# Fitting an antibody Fv to a charged helical face of YloU

How do you bind a surface where arginines and glutamates sit beside a tryptophan and small greasy patches? An antibody has to cover the nonpolar parts while giving any charge it buries a partner. Here that surface belongs to YloU, a putative alkaline shock family protein from Nocardiopsis. All complexes and binding outcomes below are computed, not measured.

Target: MIEKAAARAVGEVPGARAARSRAARARVSGEVVLLRLRVEVDYPRPTRQVAQAVREHVKNRLEWITGKQVHHIDIEIAELVR

Starting Fv: VH: DVQLQESGPSLVKPSQTLSLTCSVTGDSVTSRDWSWIRKFPGNRLEYMGYVLSAGLTAYNPSLKSRISITRDTSKNQYYLDLNSVTTEDTATYYCANWYADYWGQGTLVTVSA VL: DIVLTQSPATLSVTPGNSVSLSCRASQSVDIELHWYQQKSHESPRLLIKAISLRLSGIPSRFSGSGSGTDFTLSINSVETEDFGMYFCQQSYSRPLTFGGGTKLEIK

The two are predicted to dock like this:
């Protein structure tokens, strides 16, 4: 549930999509979520701007949908897609 | 405590550009994702588009190149520009955060010759 | 686009009775289905997010249920302040879309 919601939230960011495999991994401890995302970024979009947008959007999105605190989001850029 | 307030003209002529302002208080315009939503006569709602905190925009394909959403961080405002309006663009326009759990009061814009 | 079909279009109810409002999605929206209330001359108000999570300050007589494509907003013992428009909204895929609405009238 959390991992699927996180992967979909990535796609709400223009120029980003969740990677096809291992797109999201979540660890949940009580009211806290730790998240790792694998993200594909459309070329030639600025990768750092897209990654920043993904981190903020996914954090806000998950906190909104789950009611839990997203403590940390680790982002791996898996691919630049033309 | 986040508050949103729309402002702009209440009457726009066909073929002109509709320009609206959303004034944000209680938070920085760059700290959240912001959207424009409109309600047509007959109670149909349309999610027009949004600007993310990082400045990226996404628009409803039904509006294509007619829509532009921008921000001004110094005034703490974000904006809607809708080009080439017709009477079918007559609606109440709302600014809201992306999740639409904070809404402005709405502003009715009539498109009429 | 994901189409949300709400039924009935209008629902007349005597205060004190219970009602159910339907929202059907053209494809699965997982848990990303939300309910709004809009009274005359007011902005929409989010009642329930993620199918069943009631927002703070929303009376407990409002509840949401469903899964996948079929969702229900239930109002137990309707009060006179409950009449107005009710909309479902999906955030599963872009563009984000709303249902056509159900008007709740006090009979």
């Amino acid at each position: 549930m959390i991992e699927k919601a996180a992967a979909r939230a990535v796609g709400e960011v223009p120029g980003a999509r969740a990677a096809r495999s291992r797109a999201a991994r979540a660890r949940v401890s009580g009211e806290v979520v730790l998240l790792r995302l694998r993200v594909e970024v459309d070329y030639p979009r600025p990768t750092r701007q897209v990654a920043q947008a993904v981190r903020e959007h996914v954090k806000n999105r998950l906190e909104w949908i789950t009611g839990k605190q997203v403590h940390h989001i680790d982002i791996e850029i898996a691919e630049l897609v033309r | 405590d986040v508050q949103l307030q729309e402002s702009g003209p209440s009457l726009v002529k066909p073929s002109q550009t509709l320009s609206l302002t959303c004034s944000v208080t209680g938070d920085s315009v760059t700290s959240r994702d912001w959207s424009w939503i409109r309600k047509f006569p007959g109670n149909r709602l349309e999610y027009m588009g949004y600007v993310l905190s990082a400045g990226l925009t996404a628009y409803n394909p039904s509006l294509k190149s007619r829509i532009s959403i921008t921000r001004d961080t110094s005034k703490n405002q974000y904006y809607l520009d809708l080009n080439s309006v017709t009477t079918e663009d007559t609606a109440t326009y709302y600014c809201a955060n992306w999740y639409a759990d904070y809404w402005g009061q709405g502003t009715l814009v009539t498109v009429s010759a | 686009d994901i189409v949300l079909t709400q039924s009935p279009a209008t629902l007349s109810v005597t205060p004190g009775n219970s009602v159910s409002l339907s929202c059907r999605a053209s494809q699965s929206v997982d848990i990303e289905l939300h309910w709004y209330q809009q009274k005359s001359h007011e902005s929409p108000r989010l009642l329930i997010k993620a199918i069943s999570l009631r927002l703070s300050g929303i009376p407990s007589r409002f509840s949401g249920s469903g899964s996948g494509t079929d969702f229900t907003l239930s109002i137990n013992s309707v009060e006179t302040e409950d009449f107005g428009m009710y909309f479902c909204q999906q955030s599963y895929s872009r563009p984000l879309t709303f249902g056509g609405g159900t008007k709740l009238e006090i009979k």

Numbering is sequential along each chain, and binder residues are marked VH or VL.

## The base of CDR-H3 and the edge of CDR-H2

VH D101E lengthens a CDR-H3 acid that hydrogen-bonds to target W64. Compared with the starting design, it is predicted to bind more tightly. The bond remains, perhaps with easier geometry, although VL S91 loses one to target R61. The mutation stays.

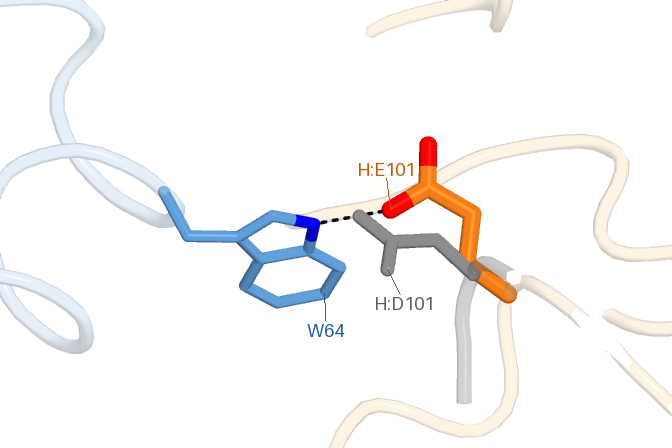
VH D101E beside target W64, with the old side chain gray, the new one orange and target residues blue. In every panel, a dashed line is a polar contact in that particular model; the text goes by what most predictions agree on, which may be fewer bonds.

VH T57S removes a methyl from a CDR-H2 residue that only grazes target P14. Predicted binding is greatly improved, so this stays too. Serine is just as peripheral, but VH Y50 now rests against target E12, suggesting that the loop settles differently.

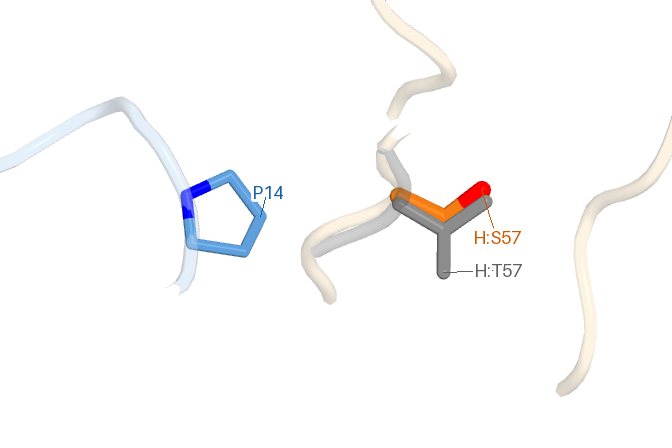
VH T57S near target P14.

## Around target R8, E12 and R61

VH W98Y replaces a CDR-H3 ring lying against target E12, H57 and R61. The modelled variant associates less readily than the best design so far. Tyrosine hydrogen-bonds to E12 and keeps H57 but leaves R61, and three neighboring contacts disappear. In this background, the new bond apparently cannot repay the lost coverage.

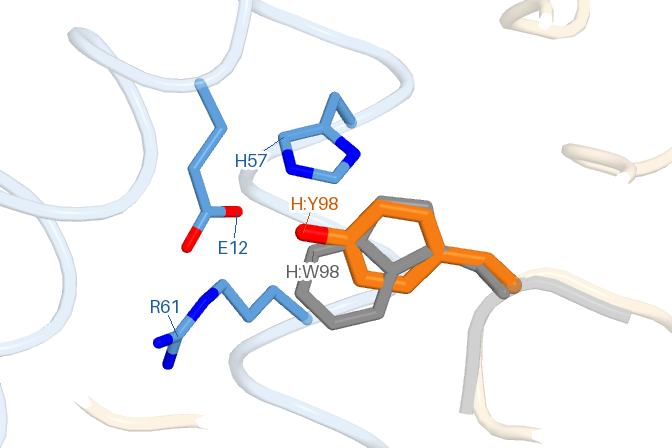
VH W98Y with target E12, H57 and R61.

VH D33Y, A54Q and Y99W come with VL A50Y. The original residues contact target H57, A53, R61/W64 and I65, respectively. The set seems to hurt predicted binding badly. No reliable pose emerges; four larger side chains may crowd the interface.

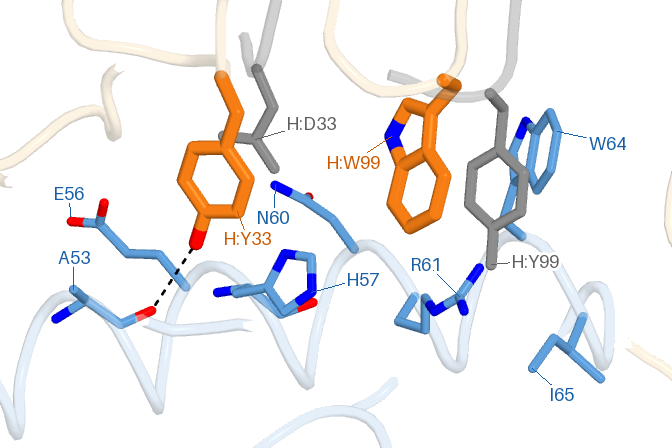
VH Y99W and D33Y with target A53, E56, H57, N60, R61, W64 and I65.

VL E32M removes a CDR-L1 acid that forms salt bridges with target R8 and R61 and touches I65. It produces much looser predicted binding than the best design so far. Methionine reaches target A5 instead, probably leaving the arginines short of a countercharge.

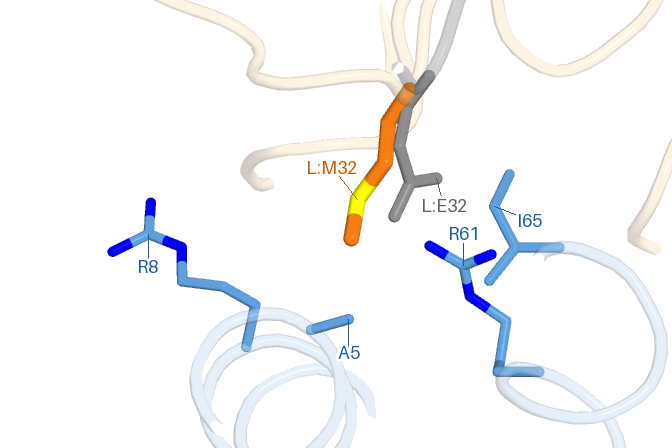
VL E32M with target A5, R8, R61 and I65.

VH S53K, A58L and W98R are combined with VL D30Y. The old residues hydrogen-bond to target E56, touch P14, cover E12/H57/R61 and brush R8, respectively. Predicted binding is severely impaired. VH K53 and R98 form salt bridges with target E56 and E12, but R98 also approaches target R61. Repulsion is plausible, though hydrogen bonds from VH D33 and Y50 vanish too, and no mutation is isolated.

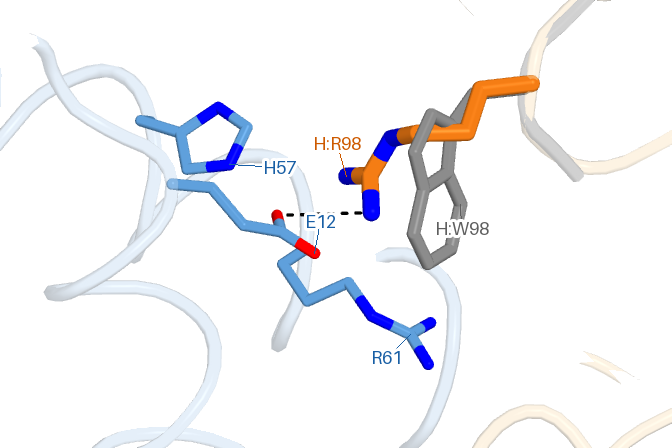
VH W98R with target E12, H57 and R61, the old binder overlaid on the new pose.

VL Y92F takes the hydroxyl off a CDR-L3 ring lying against target R8. The modelled variant associates about as readily as the best design so far and is not kept. Phenylalanine makes the same contact, so the hydroxyl looks dispensable.

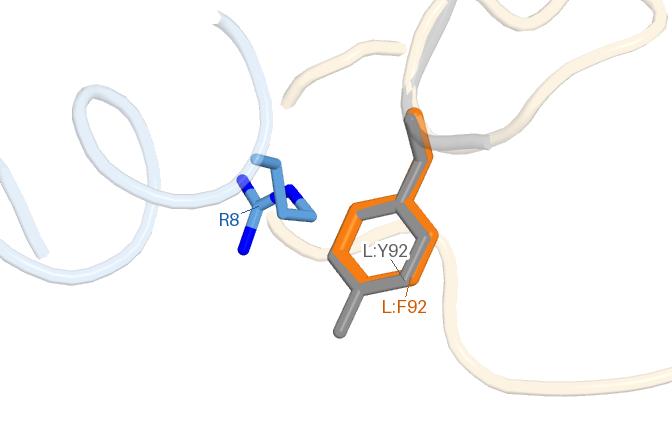
VL Y92F against target R8.

## CDR-H2 and the light-chain rim

VH L56I moves the branch point of a side chain resting on target P14. This seems to hurt predicted binding. Isoleucine still touches P14, so the contacts do not explain the loss.

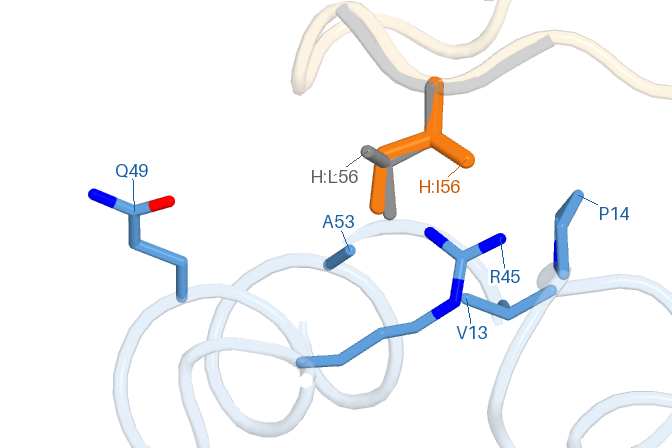
VH L56I with target V13, P14, R45, Q49 and A53.

VH D33K, S53N and S57I accompany VL Y92R. The first two positions hydrogen-bond to target H57 and E56, the third skims P14, and the fourth lies against R8. Predicted binding is far looser than for the best design so far. VH K33 bonds to target N60, N53 loses the E56 bond, and VL R92 puts positive charge beside target R8. That repulsion could contribute, as could renewed branching at VH 57.

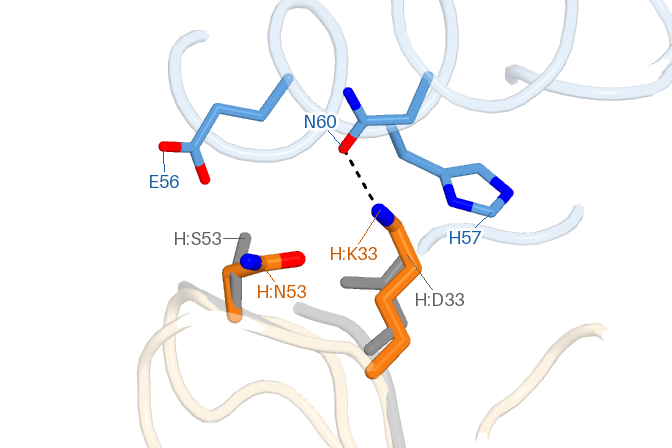
VH D33K and S53N with target E56, H57 and N60.

VH Y50W, S53I and Y99T, with VL K49Y, replace hydrogen-bond partners of target E12, E56, R61 and W64, respectively. Predicted binding is heavily impaired. The model finds no dependable pose, perhaps because so many polar anchors change together.

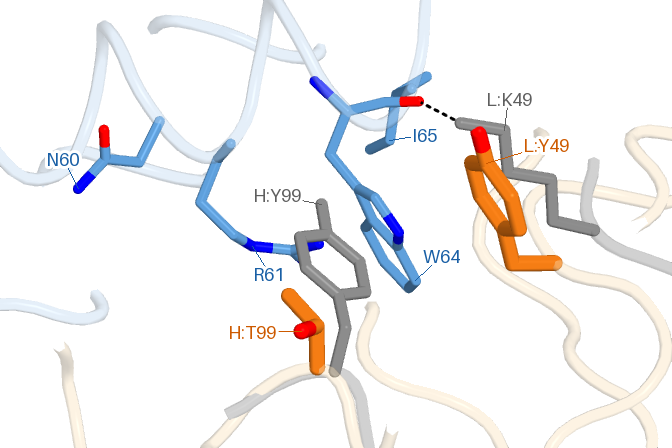
VH Y99T and VL K49Y with target N60, R61, W64 and I65.

VH S57N, at the fringe of target P14, joins VL I31L and A50D, both at positions touching target I65, and VL S91F, whose backbone bonds to target R61. The variant is predicted to associate far less readily. Its pose is uncertain, so an acid against greasy I65 is only one possible cause.

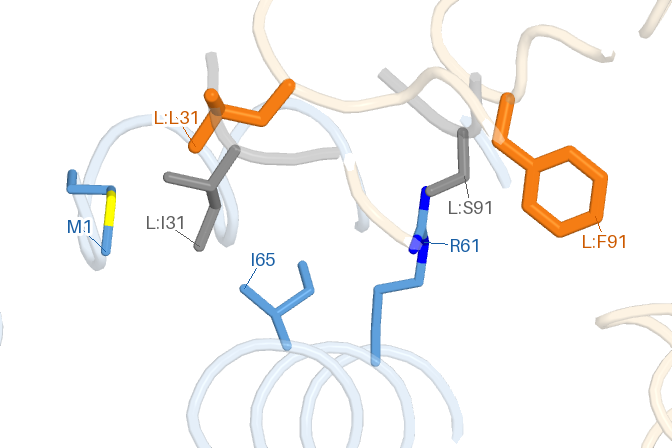
VL S91F and I31L with target M1, R61 and I65.

## The target's H57–W64 stretch and E12–P14 patch

VH D33S, A54S and W98Y come with VL L96T. VH D33 hydrogen-bonds to target H57, A54 touches A53, and W98 covers E12, H57 and R61; VL L96 has no steady target contact. The set seems to help predicted binding, and all four carry forward.

VH S33 lets go of H57, S54 keeps A53, and Y98 again bonds to E12. VH Y99 gains packing and hydrogen bonds at target N60 while losing one bond to R61. Since W98Y alone was unfavorable, its companions apparently offset its cost or change its surroundings, but none can be credited individually.

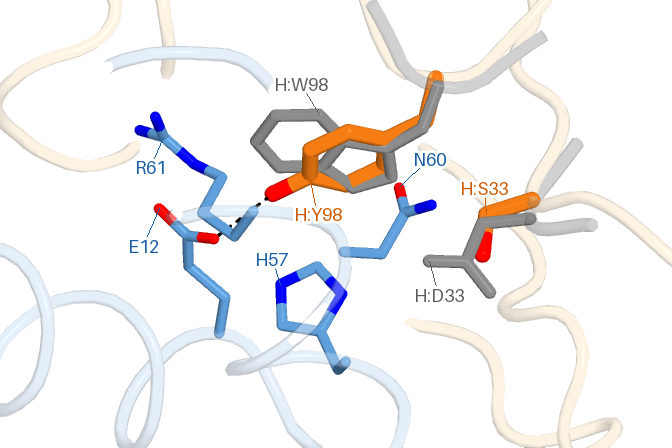
VH W98Y and D33S with target E12, H57, N60 and R61.

VH S53P and L56I are paired with VL K49T and R94Y. The old residues brush target E56, touch P14, grip W64 and lie against E12, respectively. Predicted binding is much looser than for the best design so far. No trustworthy pose results; proline might distort CDR-H2, and threonine might fall short of W64.

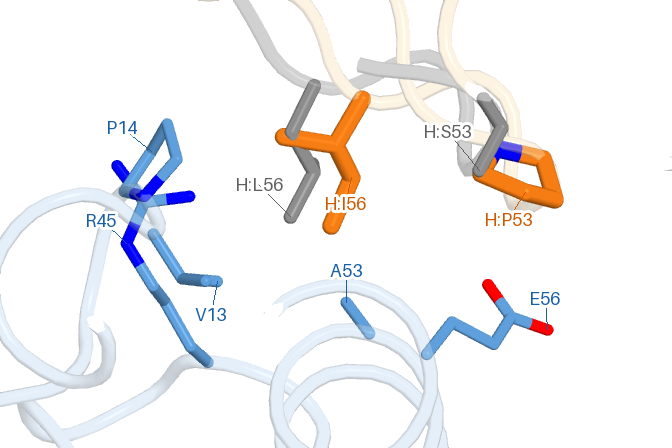
VH L56I and S53P with target V13, P14, R45, A53 and E56.

VH Y50I and L56I come with VL I31L and S91R. Beforehand, these positions bond to target E12's backbone, touch P14, touch M1/I65 and bond to R61, respectively. Predicted binding is strongly impaired. VH I50 loses steady contact and VL L31 leaves I65, while VL R91 reaches W64. The missing tyrosine bond may matter, but L56I was already unfavorable alone.

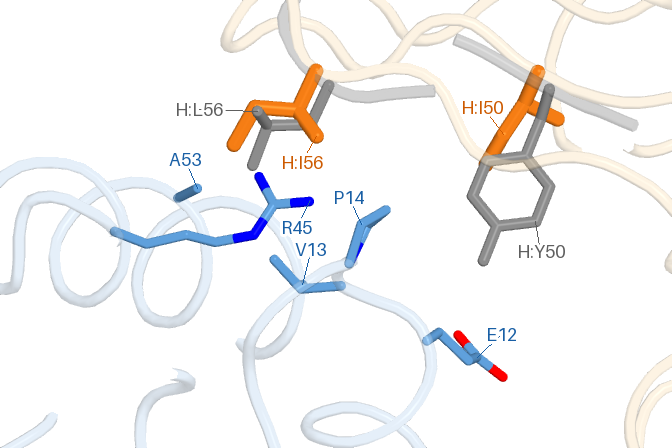
VH L56I and Y50I with target E12, V13, P14, R45 and A53.

## Side chains facing target E12 and E56

VH S53K, now alone, replaces a serine just within reach of target E56. The modelled variant associates about as readily as the best design so far and is not adopted. Lysine lies against E56 without a salt bridge, probably too exposed to add much.

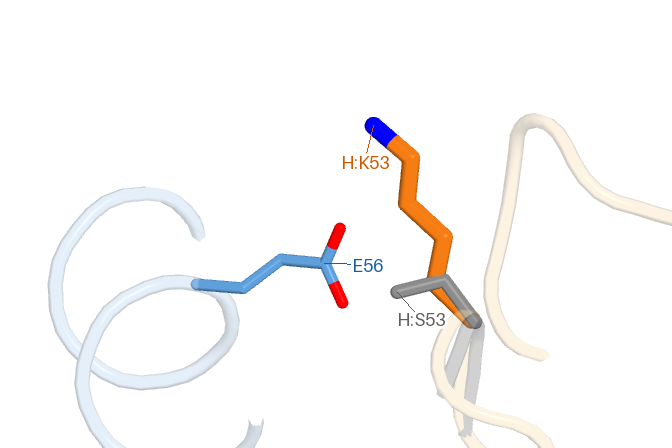
VH S53K beside target E56.

VL R94T shortens a CDR-L3 arginine resting on target E12. It seems neutral for predicted binding and is not retained. Threonine hardly reaches E12, suggesting that this contact contributes little.

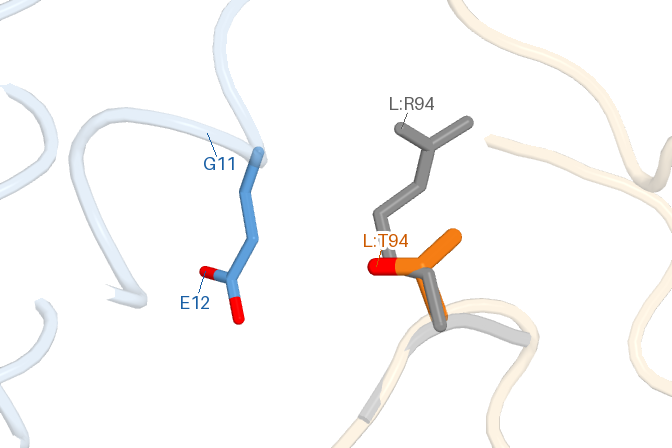
VL R94T near target G11 and E12.

VH Y98H replaces the tyrosine that bonds to target E12 and lies against H57. It produces far looser predicted binding than the best design so far. Histidine scarcely reaches either, and VH Y99 loses its packing on target N60. The smaller ring is probably too short.

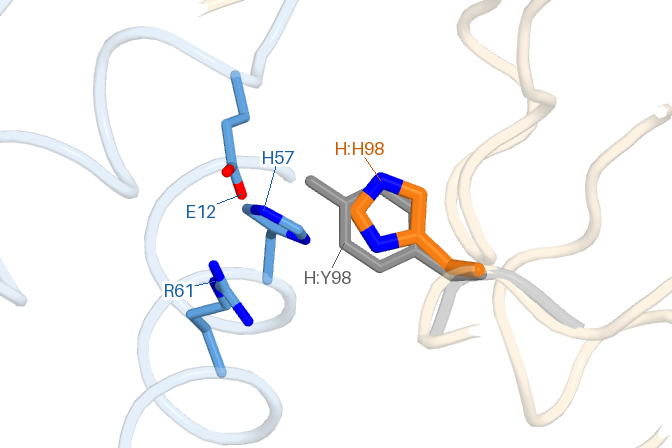
VH Y98H with target E12, H57 and R61.

## What this surface asks of a binder

The best design overall carries VH D33S, A54S, T57S, W98Y and D101E plus VL L96T. It has a confidently modelled interface and is predicted to bind far better than the start.

Final Fv: VH: DVQLQESGPSLVKPSQTLSLTCSVTGDSVTSRSWSWIRKFPGNRLEYMGYVLSSGLSAYNPSLKSRISITRDTSKNQYYLDLNSVTTEDTATYYCANYYAEYWGQGTLVTVSA VL: DIVLTQSPATLSVTPGNSVSLSCRASQSVDIELHWYQQKSHESPRLLIKAISLRLSGIPSRFSGSGSGTDFTLSINSVETEDFGMYFCQQSYSRPTTFGGGTKLEIK

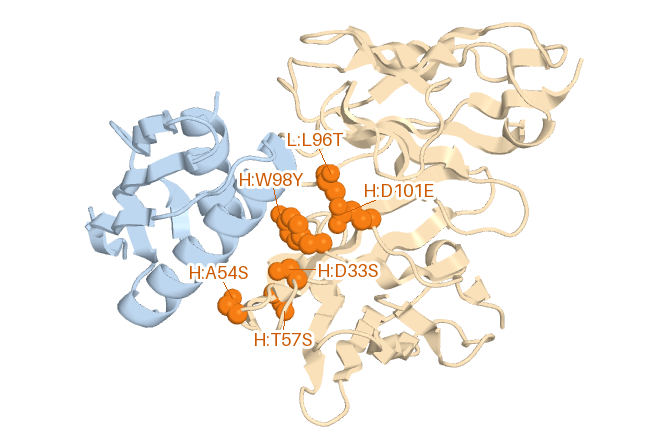
The final complex, with the target pale blue, the binder pale orange and changed side chains as orange spheres.

The predictions favor an acid at VL 32 facing target R61, glutamate at VH 101 beside target W64, and a large aromatic at VH 98 spanning target E12 and H57. There, tryptophan beats tyrosine as a lone swap, while tyrosine succeeds with its accompanying mutations. CDR-H2 does best with leucine at VH 56 and a small serine at VH 57, near target P14.

VH Y50 bonds to target E12's backbone, VH Y99 covers N60, R61 and W64, and VL K49 holds W64. These look worth keeping, though they were only changed in groups. VH 53 tolerates lysine, VL 92 phenylalanine and VL 94 threonine.

The predictions argue against removing the VL 32 acid, shrinking VH 98 to histidine or putting isoleucine at VH 56. More tentatively, they also disfavor adding several bulky residues at once or placing new positive charge beside target R8 and R61.